Substitutions in a nanobody against a Solibacillus PadR family transcriptional regulator

Target sequence: MNAAVKEERFSIKDTIIALWLYTASKEETNPKALYDLYTTEFEHSKGSYDYIARIAKELEAKGYLALNMDKHMKFYRTTSEGKKALHSMTVQYETLFTELQIVLNRISDMLSNHTGSVLLAENELPAALRTYFSKLISVKDLVRYMVFYIGSNRTEFYAAEVNEQLKLRFGWHVSNGYLYDIVREMETDGTIKGRWEDTEKRTKRLIQVTDEGMIFKKRVTADLFTQVKNVQKYITSMLKFIKS

Starting nanobody, numbered sequentially along the chain: EVQLLESGGGLVQPGGSLRLSCAASGRTDSIFSMGWFRQAPGKGREFVATINFLGGITYYGDSVKGRFTISRDNSKNTAYLQMNSLRAEDTAVYYCAASTSLAVLVHDEDSYDYWGQGTQVTVSS

Predicted complex (target, then binder):
């Protein structure tokens, strides 16, 4: 619960800071106008009017906004230090968005069944990006989709090939324990069948996607596409307000 | 849970150099950036430098620009602060800080989730 509140997919606080610093750099603005813009641009936003007003006070106290009282209304404008802060924010978010778009494009290409993918990952993804990505896109859905993708072209394959494909396409893989937990769940729900290649040693799990699994693939595909679109929508909205 | 351990502080003459290290341990895979703040006697904490782990982007306080260089060792989860041309006003306790999210307002302590205990740097003739 605390992670969900603090970890809202993208930082609510950062979004509001960007809106304040950018908007008030163009023309003096007030908390009501900022709130209206925020709720219009970021659907299902959780930032309240009071929180937006509190952030303005914090930014003023730190020297990033300057207060001007006009006709008993509080108006703010972005200071020179605030413009430097906005520039720093722009550089940080552009770097993040560039890396996220690479991963999102690889997912989109895979979901579209494109042949000759340009998705080969030569290097592992940075750890910070892997951790961040797992908060935006369901890793479990991605693993399940990969199982169905391989199984669309192969009658039977090793469960370990799923991690090999994840590493090849995305530059990372899940732990073996997590992979086999997902495989076990999929066997239990009937979307795959599994058997040990050697029933005594139990070292290599062979799996086959069932007819039910191929039907379920469509739902996992749609869910992943929606997740990709949601992240891209936020990136598009945020880019309007993080200009140097 | 992340723990930060600073090292490299000490006494140095004006014009001299020191190199501070900050080693992160624990759940270091979640660290997005590491940086340094300092606190001189009777003053508040002042931003010194930060490095973003994703792109290697560096930020410096105005008072140290051109004299200090922050860097990282990608393989060891360690940040370094090379301090050259040291001055008496650089005398302070230097604190390592780390953030598990973007440190958007890099000058602000609130952007950082974890803090070291500090290491003393004294510049005296």
């Amino acid at each position: 619960m605390n992670a969900a509140v603090k970890e809202e997919r993208f930082s609510i606080k950062d979004t509001i800071i960007a809106l304040w610093l950018y908007t008030a750099s163009k023309e003096e603005t007030n908390p009501k106008a900022l709130y209206d813009l925020y709720t219009t641009e970021f659907e299902h936003s959780k930032g309240s009017y009071d929180y937006i007003a509190r952030i303005a006070k914090e930014l003023e106290a730190k020297g990033y906004l300057a207060l001007n009282m006009d006709k008993h209304m509080k108006f703010y404008r972005t200071t020179s230090e605030g413009k430097k802060a906005l520039h720093s924010m722009t550089v940080q978010y552009e770097t993040l968005f560039t890396e996220l778009q690479i991963v999102l494009n690889r997912i989109s290409d895979m979901l579209s069944n494109h042949t000759g993918s340009v998705l080969l990952a030569e290097n592992e993804l940075p750890a910070a990006l892997r951790t961040y990505f797992s908060k935006l896109i369901s890793v479990k859905d991605l693993v399940r989709y990969m199982v169905f993708y391989i199984g669309s072209n192969r009658t039977e394959f090793y469960a370990a090939e799923v991690n090999e494909q994840l590493k090849l396409r995305f530059g990372w893989h899940v732990s073996n324990g997590y992979l086999y937990d997902i495989v076990r769940e999929m066997e239990t729900d009937g979307t795959i069948k599994g058997r040990w290649e050697d029933t005594e040693k139990r070292t290599k799990r062979l799996i086959q996607v069932t007819d039910e699994g191929m039907i379920f693939k469509k739902r996992v595909t749609a869910d992943l596409f929606t997740q990709v679109k949601n992240v891209q929508k936020y990136i598009t909205s945020m880019l309007k307000f993080i200009k140097s | 849970e992340v723990q930060l351990l600073e090292s490299g502080g000490g006494l140095v003459q004006p014009g001299g150099s020191l190199r501070l290290s900050c080693a992160a341990s624990g759940r270091t895979d979640s660290i997005f950036s590491m940086g340094w703040f300092r606190q001189a006697p009777g003053k508040g904490r002042e931003f010194v430098a930060t490095i973003n782990f994703l792109g290697g982007i560096t930020y410096y306080g105005d008072s140290v620009k051109g004299r200090f260089t922050i860097s990282r060792d990608n393989s060891k989860n360690t940040a370094y602060l090379q301090m050259n041309s040291l001055r008496a006003e650089d005398t302070a306790v230097y604190y390592c800080a780390a953030s598990t999210s973007l440190a958007v307002l890099v000058h602000d302590e609130d952007s950082y989730d974890y803090w070291g205990q500090g290491t003393q740097v004294t510049v005296s003739s």

Every structure and binding outcome here is a prediction from modeling, not a measurement.

Q: Binder Leu54 in CDR2 lies against target Thr95, Leu96, Glu99, Pro126 and Leu129, and Leu102 in CDR3 meets target Tyr93. True or false: p.Leu54Asn + p.Leu102Gln would boost predicted affinity.

A: False; predicted affinity drops sharply. The variant cannot be placed reliably on the target. Polar amides probably suit these largely hydrophobic patches poorly, though either substitution could be responsible.

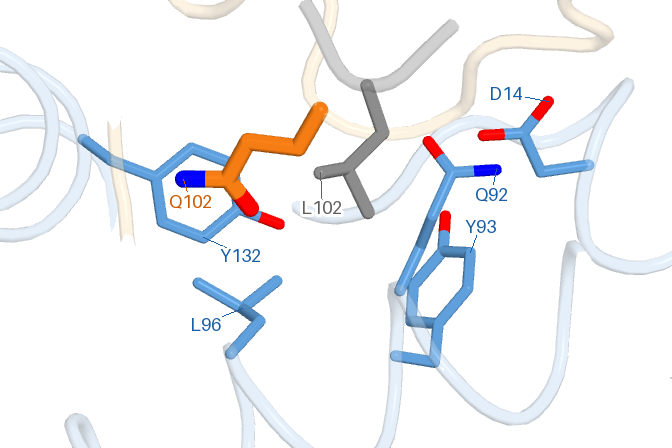
The p.Leu102Gln variant is laid onto the parent's pose, with the old side chain gray, the new one orange, and target residues including Tyr93, Leu96 and Tyr132 blue. Only one of the repeated predictions is pictured each time, with dashes for its possible hydrogen bonds; the discussion ignores those that don't recur across predictions.

Q: Binder Asn52 in CDR2 only grazes target Gln92. For p.Asn52Phe, which way, if any, does predicted binding move?

A: Upward: predicted binding improves, and this variant becomes the parent. Phe52 rests against Gln92, binder Phe53 reaches target Ala128 and Leu129, and binder Tyr59 hydrogen-bonds to the backbone of target Ser88. The ring likely fills spare room and settles the loop.

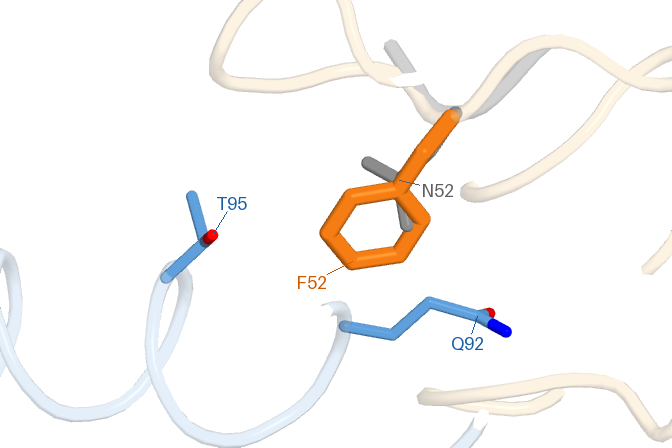
The p.Asn52Phe substitution is shown with target Gln92 and Thr95.

Q: In CDR1, binder Ile31 brushes target Ala128, while Phe32 contacts Ala128 and Tyr132. Does p.Ile31Met + p.Phe32Leu undermine the parent's predicted binding?

A: Yes, predicted binding weakens. Met31 finds no lasting contact, and Leu32 keeps only Tyr132. Binder Asp29 loses its hydrogen bond to target Thr131, and the Phe53 contacts disappear. Leucine may be too small to span the patch that the ring covers.

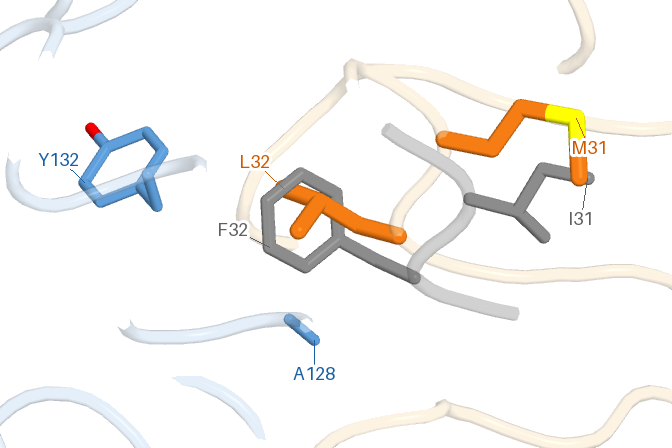
Substitutions p.Ile31Met + p.Phe32Leu appear beside target Ala128 and Tyr132.

Q: Binder Leu54 now touches target Thr95, Leu96 and Pro126; Tyr59, also in CDR2, contacts target Ser88 and Gln92 and bonds to the Ser88 backbone. Is the interaction likely to be reinforced by p.Leu54Phe + p.Tyr59Ile?

A: No, the modeled interaction is weaker. Phe54 loses Pro126, and Ile59 retains only packing with Ser88. A new salt bridge from binder Asp62 to target Lys84 does not compensate. Losing the tyrosine's hydroxyl and reach is one plausible cause.

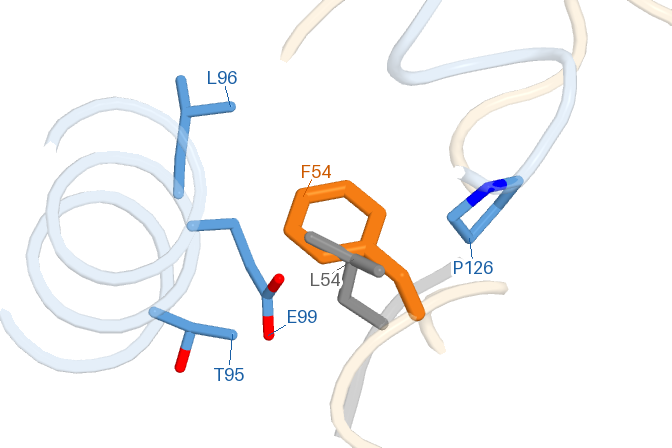
The p.Leu54Phe substitution is drawn with target Thr95, Leu96, Glu99 and Pro126.

Q: Binder Phe52 leans on target Gln92, and Ala103 in CDR3 on Gln92 and Tyr93. Say whether p.Phe52Val + p.Ala103Tyr hurts or helps predicted binding.

A: It hurts predicted binding. Val52 still meets Gln92, while Tyr103 adds target Asp14 and Met89 and hydrogen-bonds to Ser88 and the Ala85 backbone. These gains do not explain the decline; losing the Phe52 ring or crowding at 103 might.

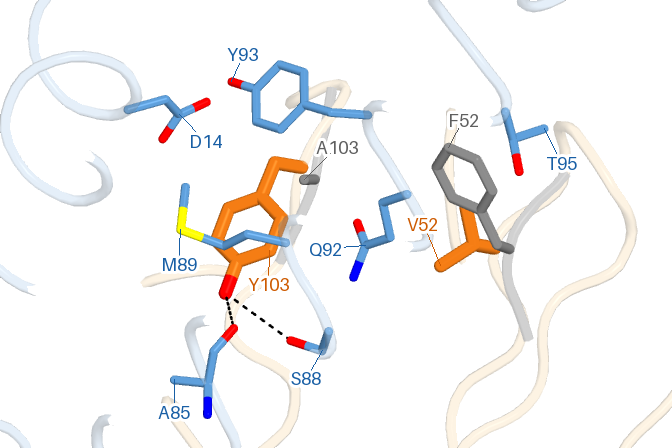
Substitutions p.Phe52Val + p.Ala103Tyr are shown among target Asp14, Ala85, Ser88, Met89, Gln92 and Tyr93.

Q: Binder Val106 in CDR3 makes glancing contact with target Gln92. True or false: p.Val106Thr would raise predicted affinity.

A: False; predicted affinity goes down. Thr106 just skims target Ser88, and Phe53 loses its contacts. The interface offers little explanation, but a hydroxyl replacing a methyl could disturb the loop's own packing.

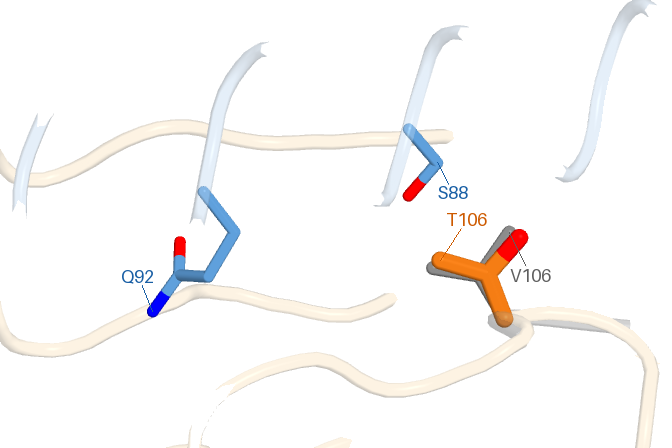
The p.Val106Thr substitution appears near target Ser88 and Gln92.

Q: Binder Ile31 lightly touches target Ala128, and Phe52 sits against target Gln92. For p.Ile31Leu + p.Phe52Ser, indicate the direction of any predicted change in binding.

A: Steeply downward: predicted binding deteriorates, and the nanobody shifts position. Leu31 grazes target Pro126, and Ser52 hydrogen-bonds to target Glu99 instead of meeting Gln92. Given the earlier gain from Phe52, removing its bulk is the likelier cause.

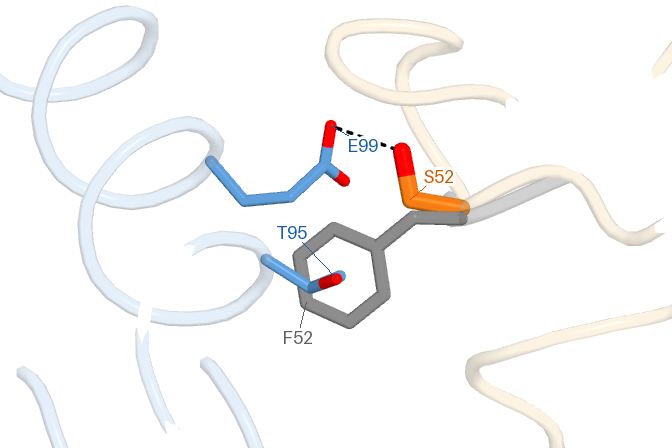
With the parent laid onto the new pose, p.Phe52Ser is shown beside target Thr95 and Glu99.

Q: Binder Tyr59 engages target Ser88 and Gln92, while Leu105 in CDR3 nestles against target Ile17 and Ala85. Does p.Tyr59Ile + p.Leu105Asn undermine the parent's modeled interaction?

A: Yes, predicted binding suffers severely. Ile59 hardly reaches Ser88. Asn105 keeps Ala85 and hydrogen-bonds to target Tyr64, but leaves Ile17. That polar bond seems a poor exchange for hydrophobic packing, although the tyrosine's loss may also contribute.

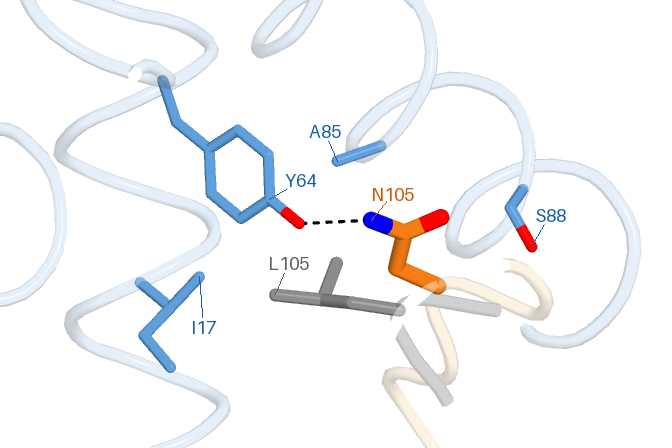
The p.Leu105Asn substitution is drawn with target Ile17, Tyr64, Ala85 and Ser88.

Q: Binder Gly55 in CDR2 just reaches target Thr95, and Tyr59 bonds to the target's Ser88 backbone. Is p.Gly55His + p.Tyr59Leu likely to reinforce the interaction?

A: No, the predicted interaction is far weaker. His55 contacts Thr95 and hydrogen-bonds to target Glu99, but Leu59 loses the backbone bond and Gln92. An aliphatic side chain again appears unable to replace tyrosine, and the loop may also need glycine's flexibility.

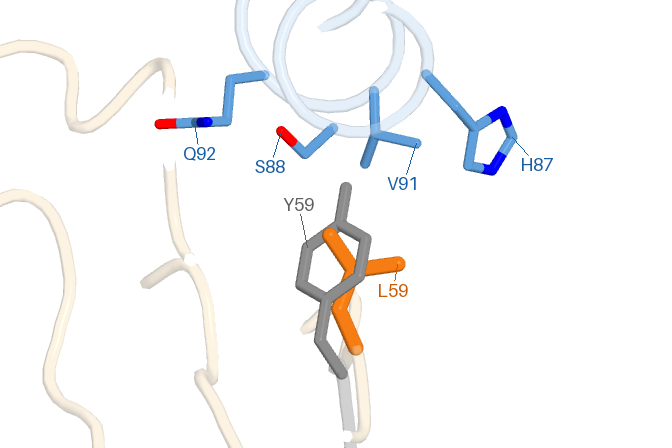
The p.Tyr59Leu substitution is shown with target His87, Ser88, Val91 and Gln92.

Q: Binder Ile57 in CDR2 covers target Val91 and Thr95, and Leu102 now contacts target Tyr93, Leu96 and Tyr132. Does p.Ile57Thr + p.Leu102Phe hurt or help predicted binding?

A: Predicted binding is hurt. Phe102 keeps the same partners, whereas Thr57 only brushes Val91. Reduced hydrophobic cover at 57 is a reasonable explanation, though the larger ring could also fit less well.

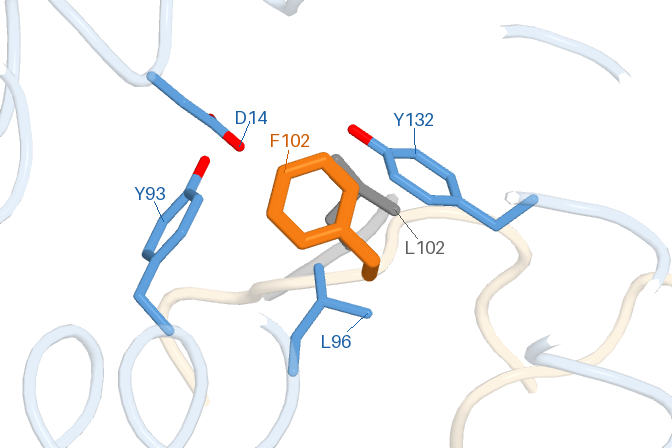
The p.Leu102Phe substitution appears among target Asp14, Tyr93, Leu96 and Tyr132.

Q: Binder Leu54 rests on target Thr95, Leu96 and Pro126. True or false: p.Leu54Pro would boost predicted affinity.

A: False; predicted affinity stays about level, and the parent is kept. Pro54 merely grazes Thr95 and the Phe53 contacts vanish, while binder Phe32 gains target Leu129. That gain, or a stiffer loop, may compensate. Neither Leu54's packing nor Phe53's appears essential.

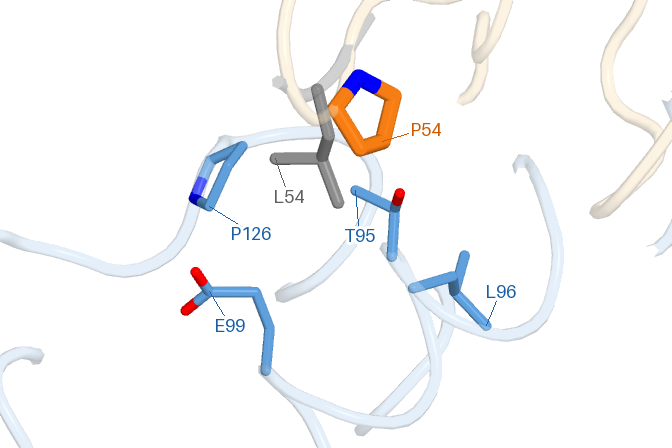
The p.Leu54Pro substitution is drawn beside target Thr95, Leu96, Glu99 and Pro126.

Q: Binder Ile57 contacts target Val91 and Thr95, and Asp108 in CDR3 forms a salt bridge with target Lys62. In which direction, if any, does p.Ile57Ala + p.Asp108Gly move predicted binding?

A: Downward: predicted binding deteriorates greatly. Ala57 scarcely meets Val91, Gly108 only skims target Tyr64, and binder Asp62 approaches the similarly charged target Glu81. Lost packing and the lost salt bridge may both matter.

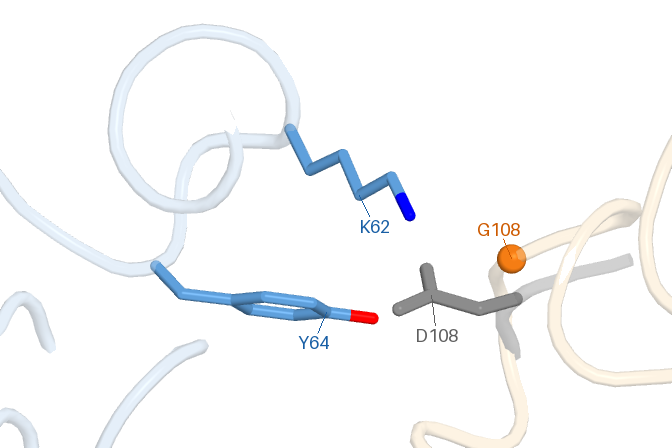
The p.Asp108Gly substitution is shown with target Lys62 and Tyr64.

Q: Binder Ser30 in CDR1 has no consistent target contact, and His107 in CDR3 brushes target Tyr64. Does p.Ser30Thr + p.His107Glu undermine the parent's predicted binding?

A: No, it builds on it: predicted binding improves, and this variant becomes the parent. Thr30 lightly touches target Ala128 and Thr131, and binder Asp29 gains target Ala127. Binder Leu102 trades target Tyr93 for Ser11, and Leu105 leaves target Ala85. Glu107 lies near target Glu81, normally an unfavorable pairing. A better-seated CDR1 may explain the gain, but neither substitution can be credited alone.

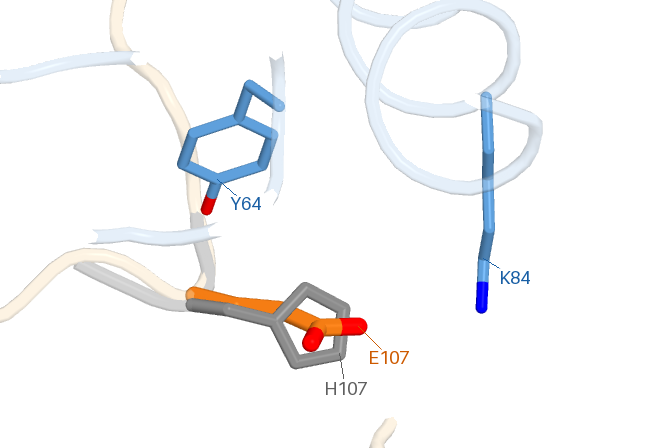
The p.His107Glu substitution appears near target Tyr64 and Lys84.

Q: Binder Asp108 still lies against target Lys62 and pairs with its charge. Is the interaction likely to be reinforced by p.Asp108Pro?

A: No, the modeled interaction weakens drastically. Pro108 contacts Lys62 and target Tyr64 but cannot form a salt bridge. Together with the glycine variant, this suggests that the charge matters, although both residues also alter backbone flexibility.

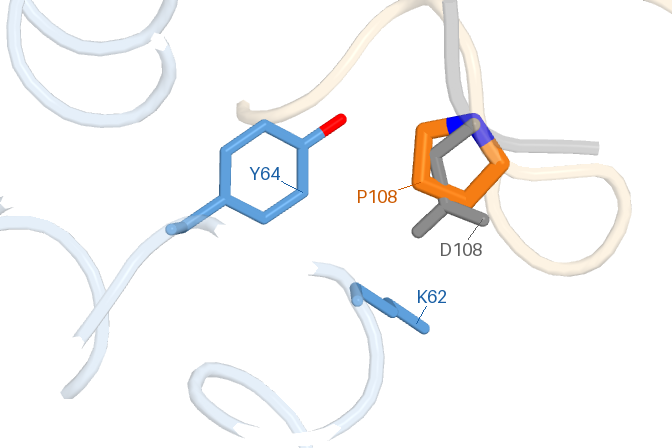
The p.Asp108Pro substitution is drawn with target Lys62 and Tyr64.

The best design carries p.Ser30Thr + p.Asn52Phe + p.His107Glu, has a confidently modeled interface, and is predicted to bind far better than the starting nanobody.

Its sequence: EVQLLESGGGLVQPGGSLRLSCAASGRTDTIFSMGWFRQAPGKGREFVATIFFLGGITYYGDSVKGRFTISRDNSKNTAYLQMNSLRAEDTAVYYCAASTSLAVLVEDEDSYDYWGQGTQVTVSS

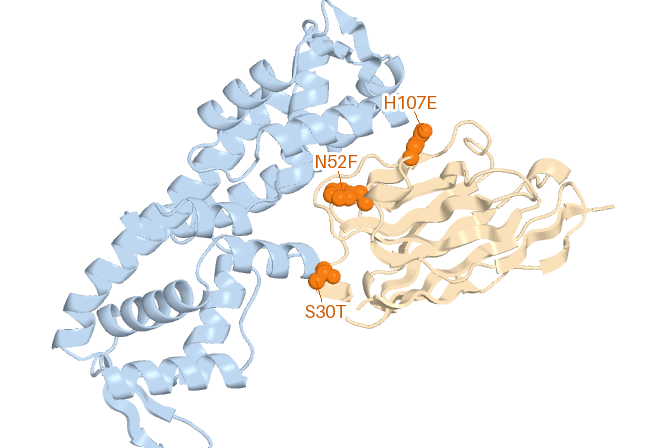
The whole final complex shows the target in pale blue and the binder in pale orange, with side chains that differ from the start as orange spheres.

The predictions favor a binder that packs along the target helix from Ser88 to Leu96. In CDR2, that means Phe52 against target Gln92, hydrophobic Ile57 over Val91 and Thr95, and Tyr59 bonding to the Ser88 backbone. Binder position 54 accepts leucine or proline.

In CDR3, the favored arrangement has Leu102 against target Leu96 and Tyr132, small Ala103, the Val104 backbone bonding to target Gln92, Leu105 against target Ile17, Tyr64 and Met89, and nonpolar Val106. Acidic Asp108 and Asp110 pair with target Lys62. In CDR1, aromatic Phe32 covers target Ala128 and Tyr132, while Asp29 bonds to Thr131. Binder Thr30 and Glu107 are supported only as a pair.

The predictions argue against shrinking the binder's contacting aromatics, putting polar residues at its hydrophobic contacts, or removing the acid at 108. Much of this evidence comes from paired substitutions, so individual preferences remain tentative, but new hydrogen bonds repeatedly fail to rescue variants that give up existing packing.